Reworking a nanobody against a polyketide cyclase

The target is a polyketide cyclase from Ornithinimicrobium; the sequence may be one domain of it.

Target sequence: MSAATFRTGHEVLVRAPVHRVWRTLTGDVGSWWSTVSRRGSVSASLEPYVGGRVVEENASRPWGTITGWCPAGHLEVRGRMDLPAGVSGLLEVELEETTGGTWLHVLHHVVGPWETARWVRSTDSWRTMAEQVALLAEQSRGSLGPVPDVLQAGGHG

The binder is a nanobody, and residues in both chains are numbered sequentially as shown.

Starting nanobody: QVQLQESGGGLVQPGGSLRLSCAASGSIRSVRSMGWYRQAPGKQREPVAISSRWRPPTYAEPVKGRFTISRDNAQNKVYLQMNSLKPEDTAVYYCWLEGYLGGTESWGQGTQVTVSS

Predicted structure:
């Protein structure tokens, strides 16, 4: 009867500059979205501004709306997402540049009826999302453009 | 393990001011939010002011315009400037810190603020 709040999340150190992680996360959504979609091979698009939408392929409604947008720093998305009716979702993704790369923090907040806890626990794909974004950002062949071969051991530094 | 050390509480007359300070130490890697909660006698602990990296500070309605939170990210310190204090502000004030990992919260032991003539 009373609403409950649940939080899930994951963080990972990505061995890539913050701007590349951001580009992978927001500019190349189609390269990783299918790994987190409950419908499998479904892709998505993202409109890169506050008020922009995140829209899954063949969906009748947006997955969510961007409510926070700070390039290379912060993405906030609110919406129903894949959640049951009556349940609200808030996805926060924050980047933190460090000497070893970029920390990618993914936090998902869910507010809804008590049954939501079972749904949230059974659909925890945020670890998979974070790890896939990290993998893609660390590769030399991101879809937003070629990544220099600086990811090989040693470089000329 | 993060440890929080509060200071600055005390007794003050209505209309007066206090400045609370909190320093974080220990294994501090990533701090998402820092802030202050309070608990008055017979009441539940409630948020007072919260500072986050990418969002404006938030304040409980009873303290808006009177309290100001500030944060020193380099030193992992947070401050609460409390002006125009009222008897209903009397409470134990707790420093609070939230990391990005799930379930990662740290609390100070609390500092008493008493507003009384």
């Amino acid at each position: 009867m009373s609403a409950a709040t649940f939080r899930t999340g994951h963080e990972v150190l990505v061995r890539a500059p913050v701007h590349r992680v951001w580009r992978t996360l927001t500019g190349d959504v189609g390269s990783w979205w299918s790994t987190v979609s409950r419908r499998g091979s479904v892709s998505a698009s993202l409109e890169p501004y506050v008020g922009g939408r995140v829209v899954e392929e063949n969906a009748s409604r947006p997955w969510g709306t961007i409510t926070g947008w700070c390039p290379a720093g912060h993405l906030e998305v609110r919406g129903r997402m894949d959640l049951p009716a009556g349940v609200s979702g808030l996805l926060e993704v924050e980047l933190e540049e460090t000497t070893g790369g970029t920390w990618l923090h993914v936090l998902h907040h869910v507010v809804g009826p008590w049954e939501t806890a079972r749904w949230v626990r059974s659909t925890d794909s945020w670890r998979t999302m974070a790890e896939q974004v990290a993998l893609l950002a660390e590769q030399s062949r991101g879809s937003l453009g070629p990544v220099p071969d600086v990811l090989q051991a040693g470089g000329h530094g | 393990q993060v440890q929080l050390q509060e200071s600055g509480g005390g007794l003050v007359q209505p209309g007066g001011s206090l400045r609370l300070s909190c320093a974080a130490s220990g294994s501090i890697r990533s701090v998402r939010s820092m802030g202050w909660y309070r608990q008055a006698p017979g009441k539940q602990r409630e948020p007072v002011a919260i500072s986050s990296r990418w969002r404006p500070p938030t304040y409980a309605e009873p303290v808006k315009g009177r309290f100001t939170i500030s944060r020193d990210n380099a030193q992992n310190k947070v401050y609460l400037q409390m002006n125009s204090l009222k008897p209903e502000d009397t409470a134990v004030y707790y420093c609070w810190l939230e990391g990005y990992l799930g379930g990662t919260e740290s609390w100070g032991q609390g500092t008493q603020v008493t507003v009384s003539s």

Every structure and every ranking below came from a structure prediction model, and no binding was measured in an assay.

The first candidate carried two substitutions, R32F in CDR1 and Y100F in CDR3. In the starting design, R32 formed a salt bridge with the target's E92 and lay against its L107, though it also sat near R7, which has the same charge. Y100 hydrogen-bonded to the target's E94 and rested on E94 and H105. The pair was predicted to bind worse than the starting design, which therefore remained the working design. The model did not settle on a placement for either phenylalanine, so no new contacts can be read. A likely reason is that phenylalanine has neither the charge for the salt bridge nor the hydroxyl for the hydrogen bond.

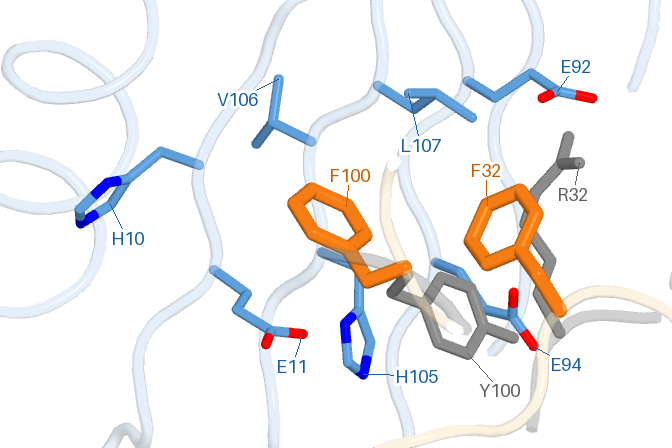
R32F and Y100F, with the old side chains in gray, the new ones in orange and target residues including E92, E94, H105 and L107 in blue. Each close-up shows one of several predicted models, with close polar atoms joined by dashes; some don't hold up in repeat predictions, and the text doesn't count them.

The next candidate, again built on the starting design, combined W54Y and R55K in CDR2 with Y100W in CDR3. W54 covered the target's C70, G73, H74 and E94. R55 made salt bridges with E76 and E92, and Y100 had the E94 and H105 contacts already described. This candidate was predicted to bind better, and all three substitutions were carried forward. Y54 kept the whole footprint of W54 and added a hydrogen bond to the backbone of the target's L95. K55 kept the salt bridge with E76 but not the one with E92. W100 now reached E92, E94, H105 and L107. The larger aromatic surface of tryptophan probably helped, but the three changes were not separated.

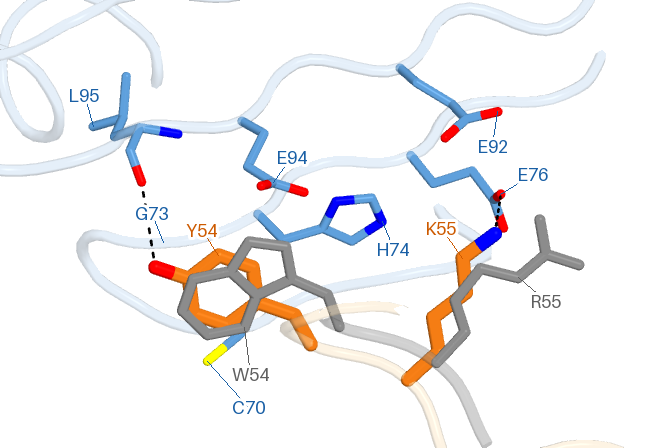
W54Y and R55K beside the target's C70, G73, H74, E76 and E94.

Two neighbours in CDR2 were then changed together, Y54F and K55F. In the working design, Y54 lay across the target's C70, G73, H74 and E94 and hydrogen-bonded to the backbone of L95, while K55 held its salt bridge with E76. The double substitution was predicted to bind far worse, so Y54 and K55 stayed. Neither new side chain was placed with confidence. Phenylalanine at 55 cannot pair with an acid, which may account for much of the loss, though the effect of Y54F cannot be told apart from it.

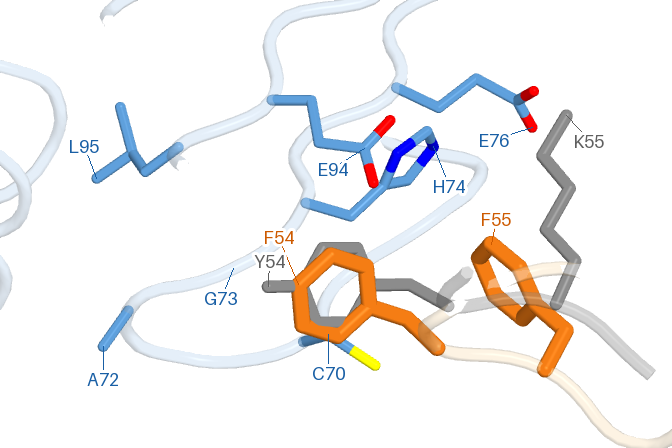
Y54F and K55F beside the target's C70, G73, H74, E76 and L95.

Attention moved to CDR3 with L101E and G103L. L101 rested on the target's E11, while G103 had no steady contact. The result was predicted to bind better than the working design, and both substitutions were kept. E101 formed a salt bridge with the target's R127 and a hydrogen bond to the backbone of E11, against which it still lay. L103 covered R7, T8, G9 and L107. W100, itself unchanged, gained contact with E11 and V106 and a hydrogen bond to H105. The likely gain was a new charge pair alongside new greasy contact where glycine had no side chain to offer, but the share of each is unknown.

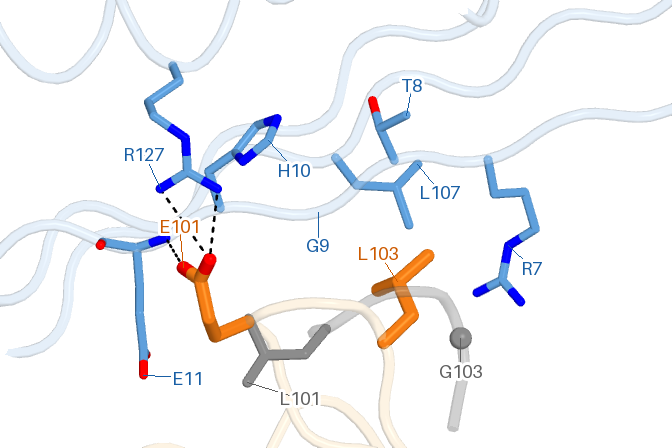
L101E and G103L beside the target's R7, T8, G9, E11, L107 and R127.

The following candidate introduced glycine twice, as S30G in CDR1 and L103G in CDR3. S30 hydrogen-bonded to the target's H105 and rested on it; L103 covered R7, T8, G9 and L107. Predicted binding was worse, and the working design was unchanged. G30 kept only marginal contact with E11 and H105, and G103 only grazed R7, G9 and L107. The binder's E101 also came close to the target's E11, which has the same charge, and W100 lost its contact with E11. Loss of the leucine side chain is a plausible cause, but this candidate alone could not separate it from the change at 30.

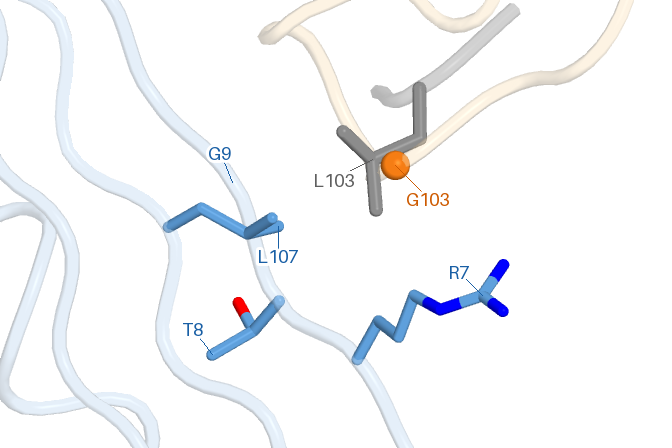
L103G beside the target's R7, T8, G9 and L107.

K55V and L103D came next. By this stage K55 made salt bridges with both E76 and E92 on the target, despite sitting near the like-charged R78, and L103 still covered R7, T8, G9 and L107. The pair was predicted to bind far worse and was dropped. No dependable pose was found for either residue, so the explanation has to come from chemistry: valine has no charge to offer E76 and E92. How much L103D contributed is open.

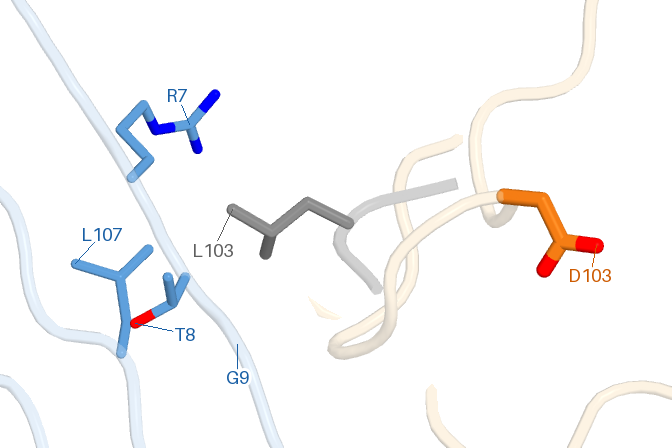
L103D laid onto the earlier design's pose, beside the target's R7, T8, G9 and L107.

Another candidate paired S30L in CDR1 with Y54N in CDR2. S30 touched and hydrogen-bonded to the target's H105, and Y54 lay across C70, G73, H74 and E94. With both substitutions in place, the nanobody was predicted to bind far worse, and the working design stood. The new side chains had no reliable placement. Asparagine is smaller than tyrosine and lacks its ring, so it probably could not cover the same surface, but S30L may have done harm as well.

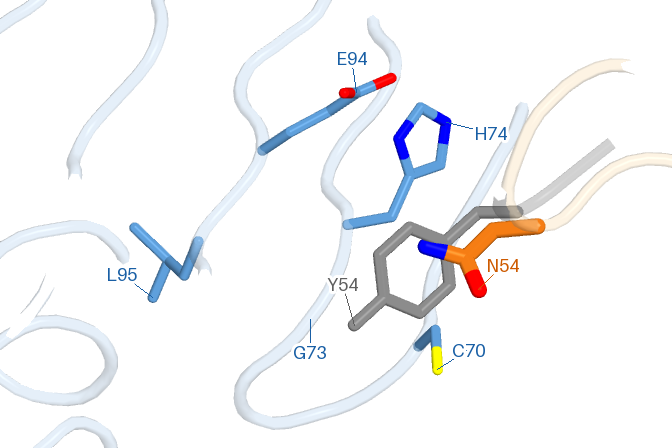
Y54N beside the target's C70, G73, H74, E94 and L95.

Three substitutions were then tried at once: K55N, W100I and L103H. K55 was paired with the target's E76 and E92. W100 lay against E11, E94, H105, V106 and L107 and hydrogen-bonded to H105, while L103 covered R7, T8, G9 and L107. The model ranked this combination far below the working design in predicted binding, and none of it was kept. It gave no trustworthy contacts for the three new residues. The neutral asparagine and the smaller, non-aromatic isoleucine are both reasonable suspects; the data cannot choose between them or clear L103H.

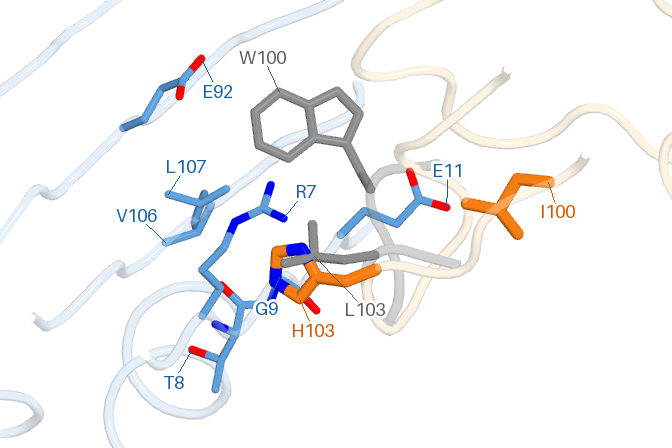
W100I and L103H laid onto the earlier design's pose, beside the target's R7, T8, G9, V106 and L107.

S30V in CDR1 was combined with R53S in CDR2. S30 had its contact and hydrogen bond with the target's H105, and R53 rested on E96. This candidate, too, was predicted to bind far worse, leaving the working design as it was. Neither replacement settled into a clear position. Valine puts a bulkier, greasy side chain among polar and charged neighbours, which may have been unfavourable, but the part played by R53S is unresolved.

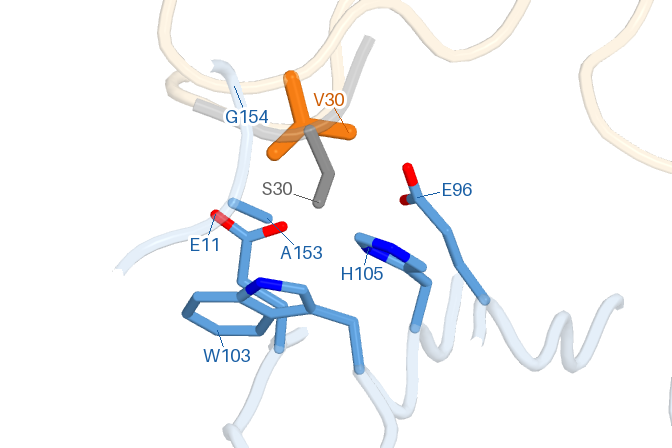
S30V beside the target's E11, E96, W103 and H105.

The next pair was S33A in CDR1 and R53K in CDR2. S33 had no steady contact with the target, and R53 lay against E96. The candidate was predicted to bind better, so A33 and K53 joined the working design. The contacts do not explain why. A33 still touched nothing steadily, and K53 made only slight contact with E94. Elsewhere, R32 lost its salt bridge with the target's E92, and the binder's E101 moved close to the like-charged E11.

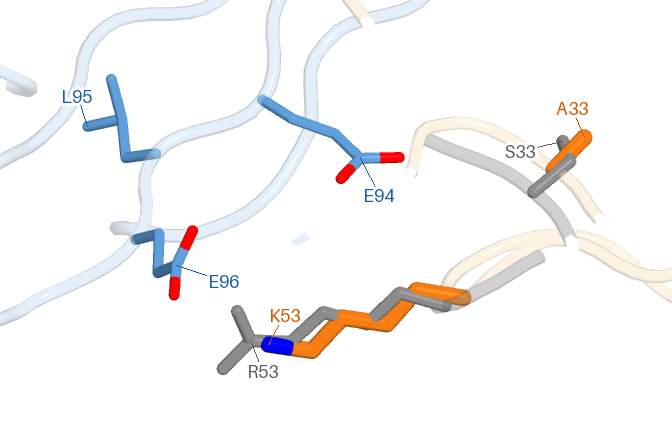
S33A and R53K near the target's E94, L95 and E96.

Two adjacent CDR3 positions were changed in E101Q and G102L. E101 paired with the target's R127, hydrogen-bonded to the backbone of E11 and rested on that residue, while the backbone of G102 hydrogen-bonded with the backbone of G9. Predicted binding was worse, and E101 and G102 were retained. Q101 hydrogen-bonded to E11 but no longer paired with R127. L102 lay against R7 and L107, without the backbone bond to G9. R32 regained E92 and W100 touched E92, but W100 lost E11, as did S30, which had been hydrogen-bonded to it. The neutral glutamine could not keep the salt bridge with R127, a likely part of the loss; L102 may be another.

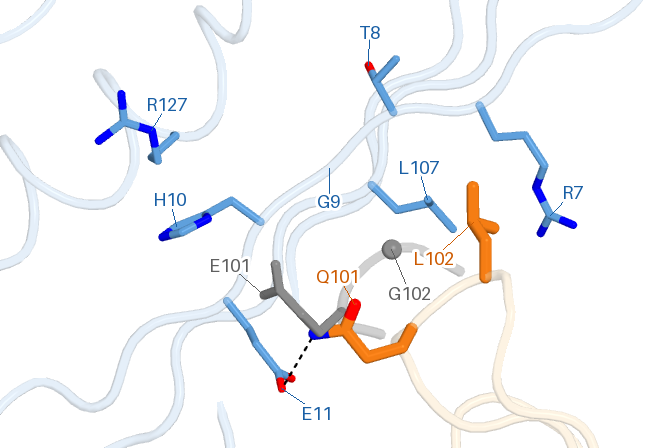
E101Q and G102L beside the target's R7, G9, E11, L107 and R127.

CDR2 was trimmed by Y54S and K55A. Y54 covered the target's C70, G73, H74 and E94, and K55 made salt bridges with E76 and E92. Together the substitutions were predicted to bind far worse, and both were rejected. S54 kept contact with E94 and hydrogen-bonded to it, but lost the rest of tyrosine's footprint; A55 had no steady contact. New hydrogen bonds to the target's H10, from the backbone of W100 and from E101, did not compensate. The small side chains probably gave up too much surface and charge pairing at once.

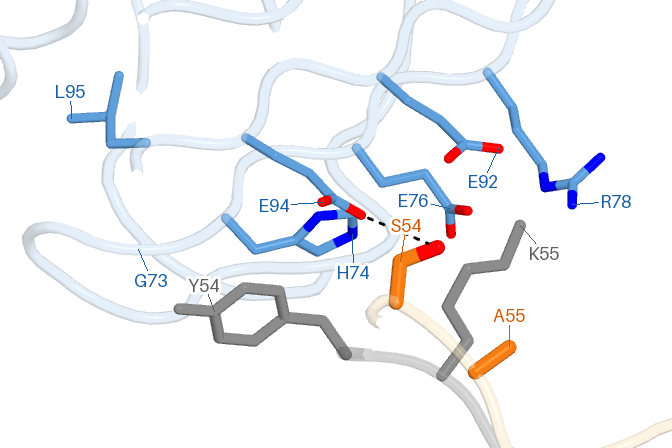
Y54S and K55A beside the target's G73, H74, E76, E92 and E94.

S30G then returned, this time with G99K in CDR3. In the working design S30 hydrogen-bonded to the target's E11, and G99 had no steady contact. The candidate was predicted to bind better, and G30 and K99 were carried forward. G30 made only light contact with E11, E96 and H105, K99 touched nothing steadily, and W100 lost its contact with E11. The contacts therefore offer no clear reason for the gain. They do show that S30G need not be harmful, which makes L103G the likelier fault in the earlier pairing, although the surrounding design had changed.

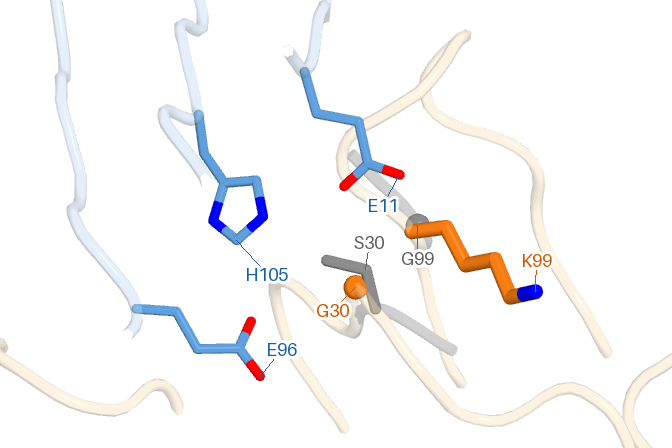
S30G and G99K, with the target's E11, E96 and H105.

G30L and E98D followed. G30 had only its light contacts, while E98 in CDR3 formed a salt bridge with the target's R7. The outcome was a far worse predicted binder, and the working design was kept. L30 lay against H105, and D98 preserved the salt bridge with R7. The binder's E105 also paired with R7, and R32 with E92. Against that, R29 lost its salt bridge with the target's E11, and W100 its contact with V106. The lost R29 pairing may have contributed, but which substitution caused it is unclear.

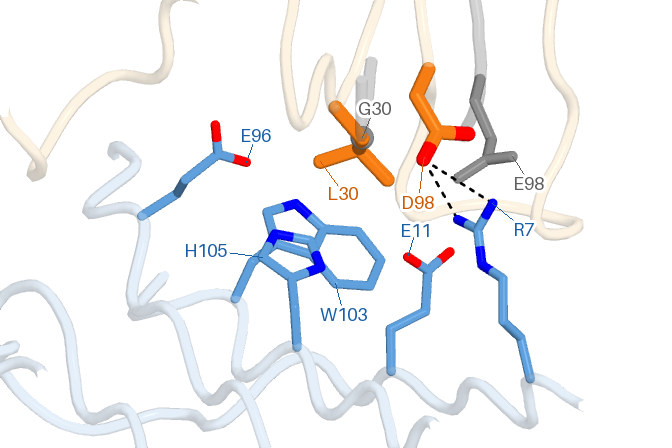
G30L and E98D beside the target's R7, E11, E96 and H105.

Another candidate joined G30D in CDR1 to Y54R in CDR2. G30 was still in light contact with E11, E96 and H105, and Y54 still covered C70, G73, H74 and E94. It was predicted to bind worse than the working design, so neither substitution was adopted. D30 sat near the target's E11, and the repulsion between two negative charges is a likely cost. R54 formed a salt bridge with E94 and kept G73 and H74, but lost C70. The binder's E101 also lost its packing against E11.

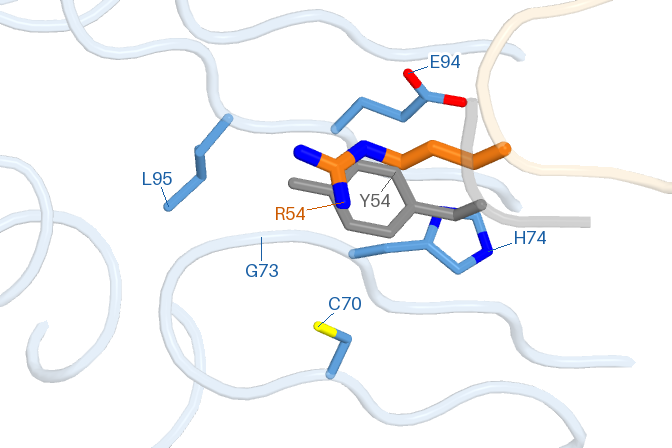
Y54R beside the target's C70, G73, H74, E94 and L95.

The best design overall was the one that introduced S30G and G99K. It was predicted to bind far better than the starting nanobody, with a confidently modelled interface.

Final nanobody: QVQLQESGGGLVQPGGSLRLSCAASGSIRGVRAMGWYRQAPGKQREPVAISSKYKPPTYAEPVKGRFTISRDNAQNKVYLQMNSLKPEDTAVYYCWLEKWEGLTESWGQGTQVTVSS

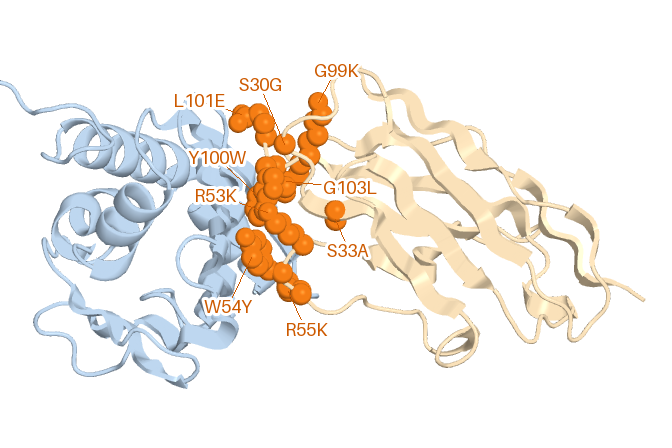
The whole final complex, with the target in pale blue, the binder in pale orange and the side chains that differ from the start as orange spheres.

The predictions favor a binder that matches this target's mix of acidic residues, a few basic ones and a greasy strip. At 55 they favor a positive charge facing the target's E76 and E92: every neutral replacement ranked far worse, though always alongside another change. At 54, tyrosine suits the surface formed by C70, G73, H74 and E94; phenylalanine, asparagine, serine and arginine all ranked lower, again in company.

In CDR3, position 100 calls for a large aromatic, and tryptophan served well against E94, H105, V106 and L107. Position 103 favors leucine over R7, T8, G9 and L107; glycine, aspartate and histidine all appeared in weaker candidates. Glutamate at 101 can pair with R127, and G102 is best left alone while its backbone bonds to G9, although those two were tested together. E98 pairs with R7, and aspartate kept that pairing in a poor candidate, so its own effect is unknown.

In CDR1, position 30 is best kept small and uncharged: leucine, valine and aspartate all came with losses. R29, paired with E11 and E96, was never varied, and R32 was tested only once, together with another change. A33, K53 and K99 came with predicted gains that their contacts do not explain, so they are worth keeping but not worth building a rule on. Above all, avoid removing charge at 55, shrinking the side chains at 54 or 100, or placing a negative charge at 30 near E11.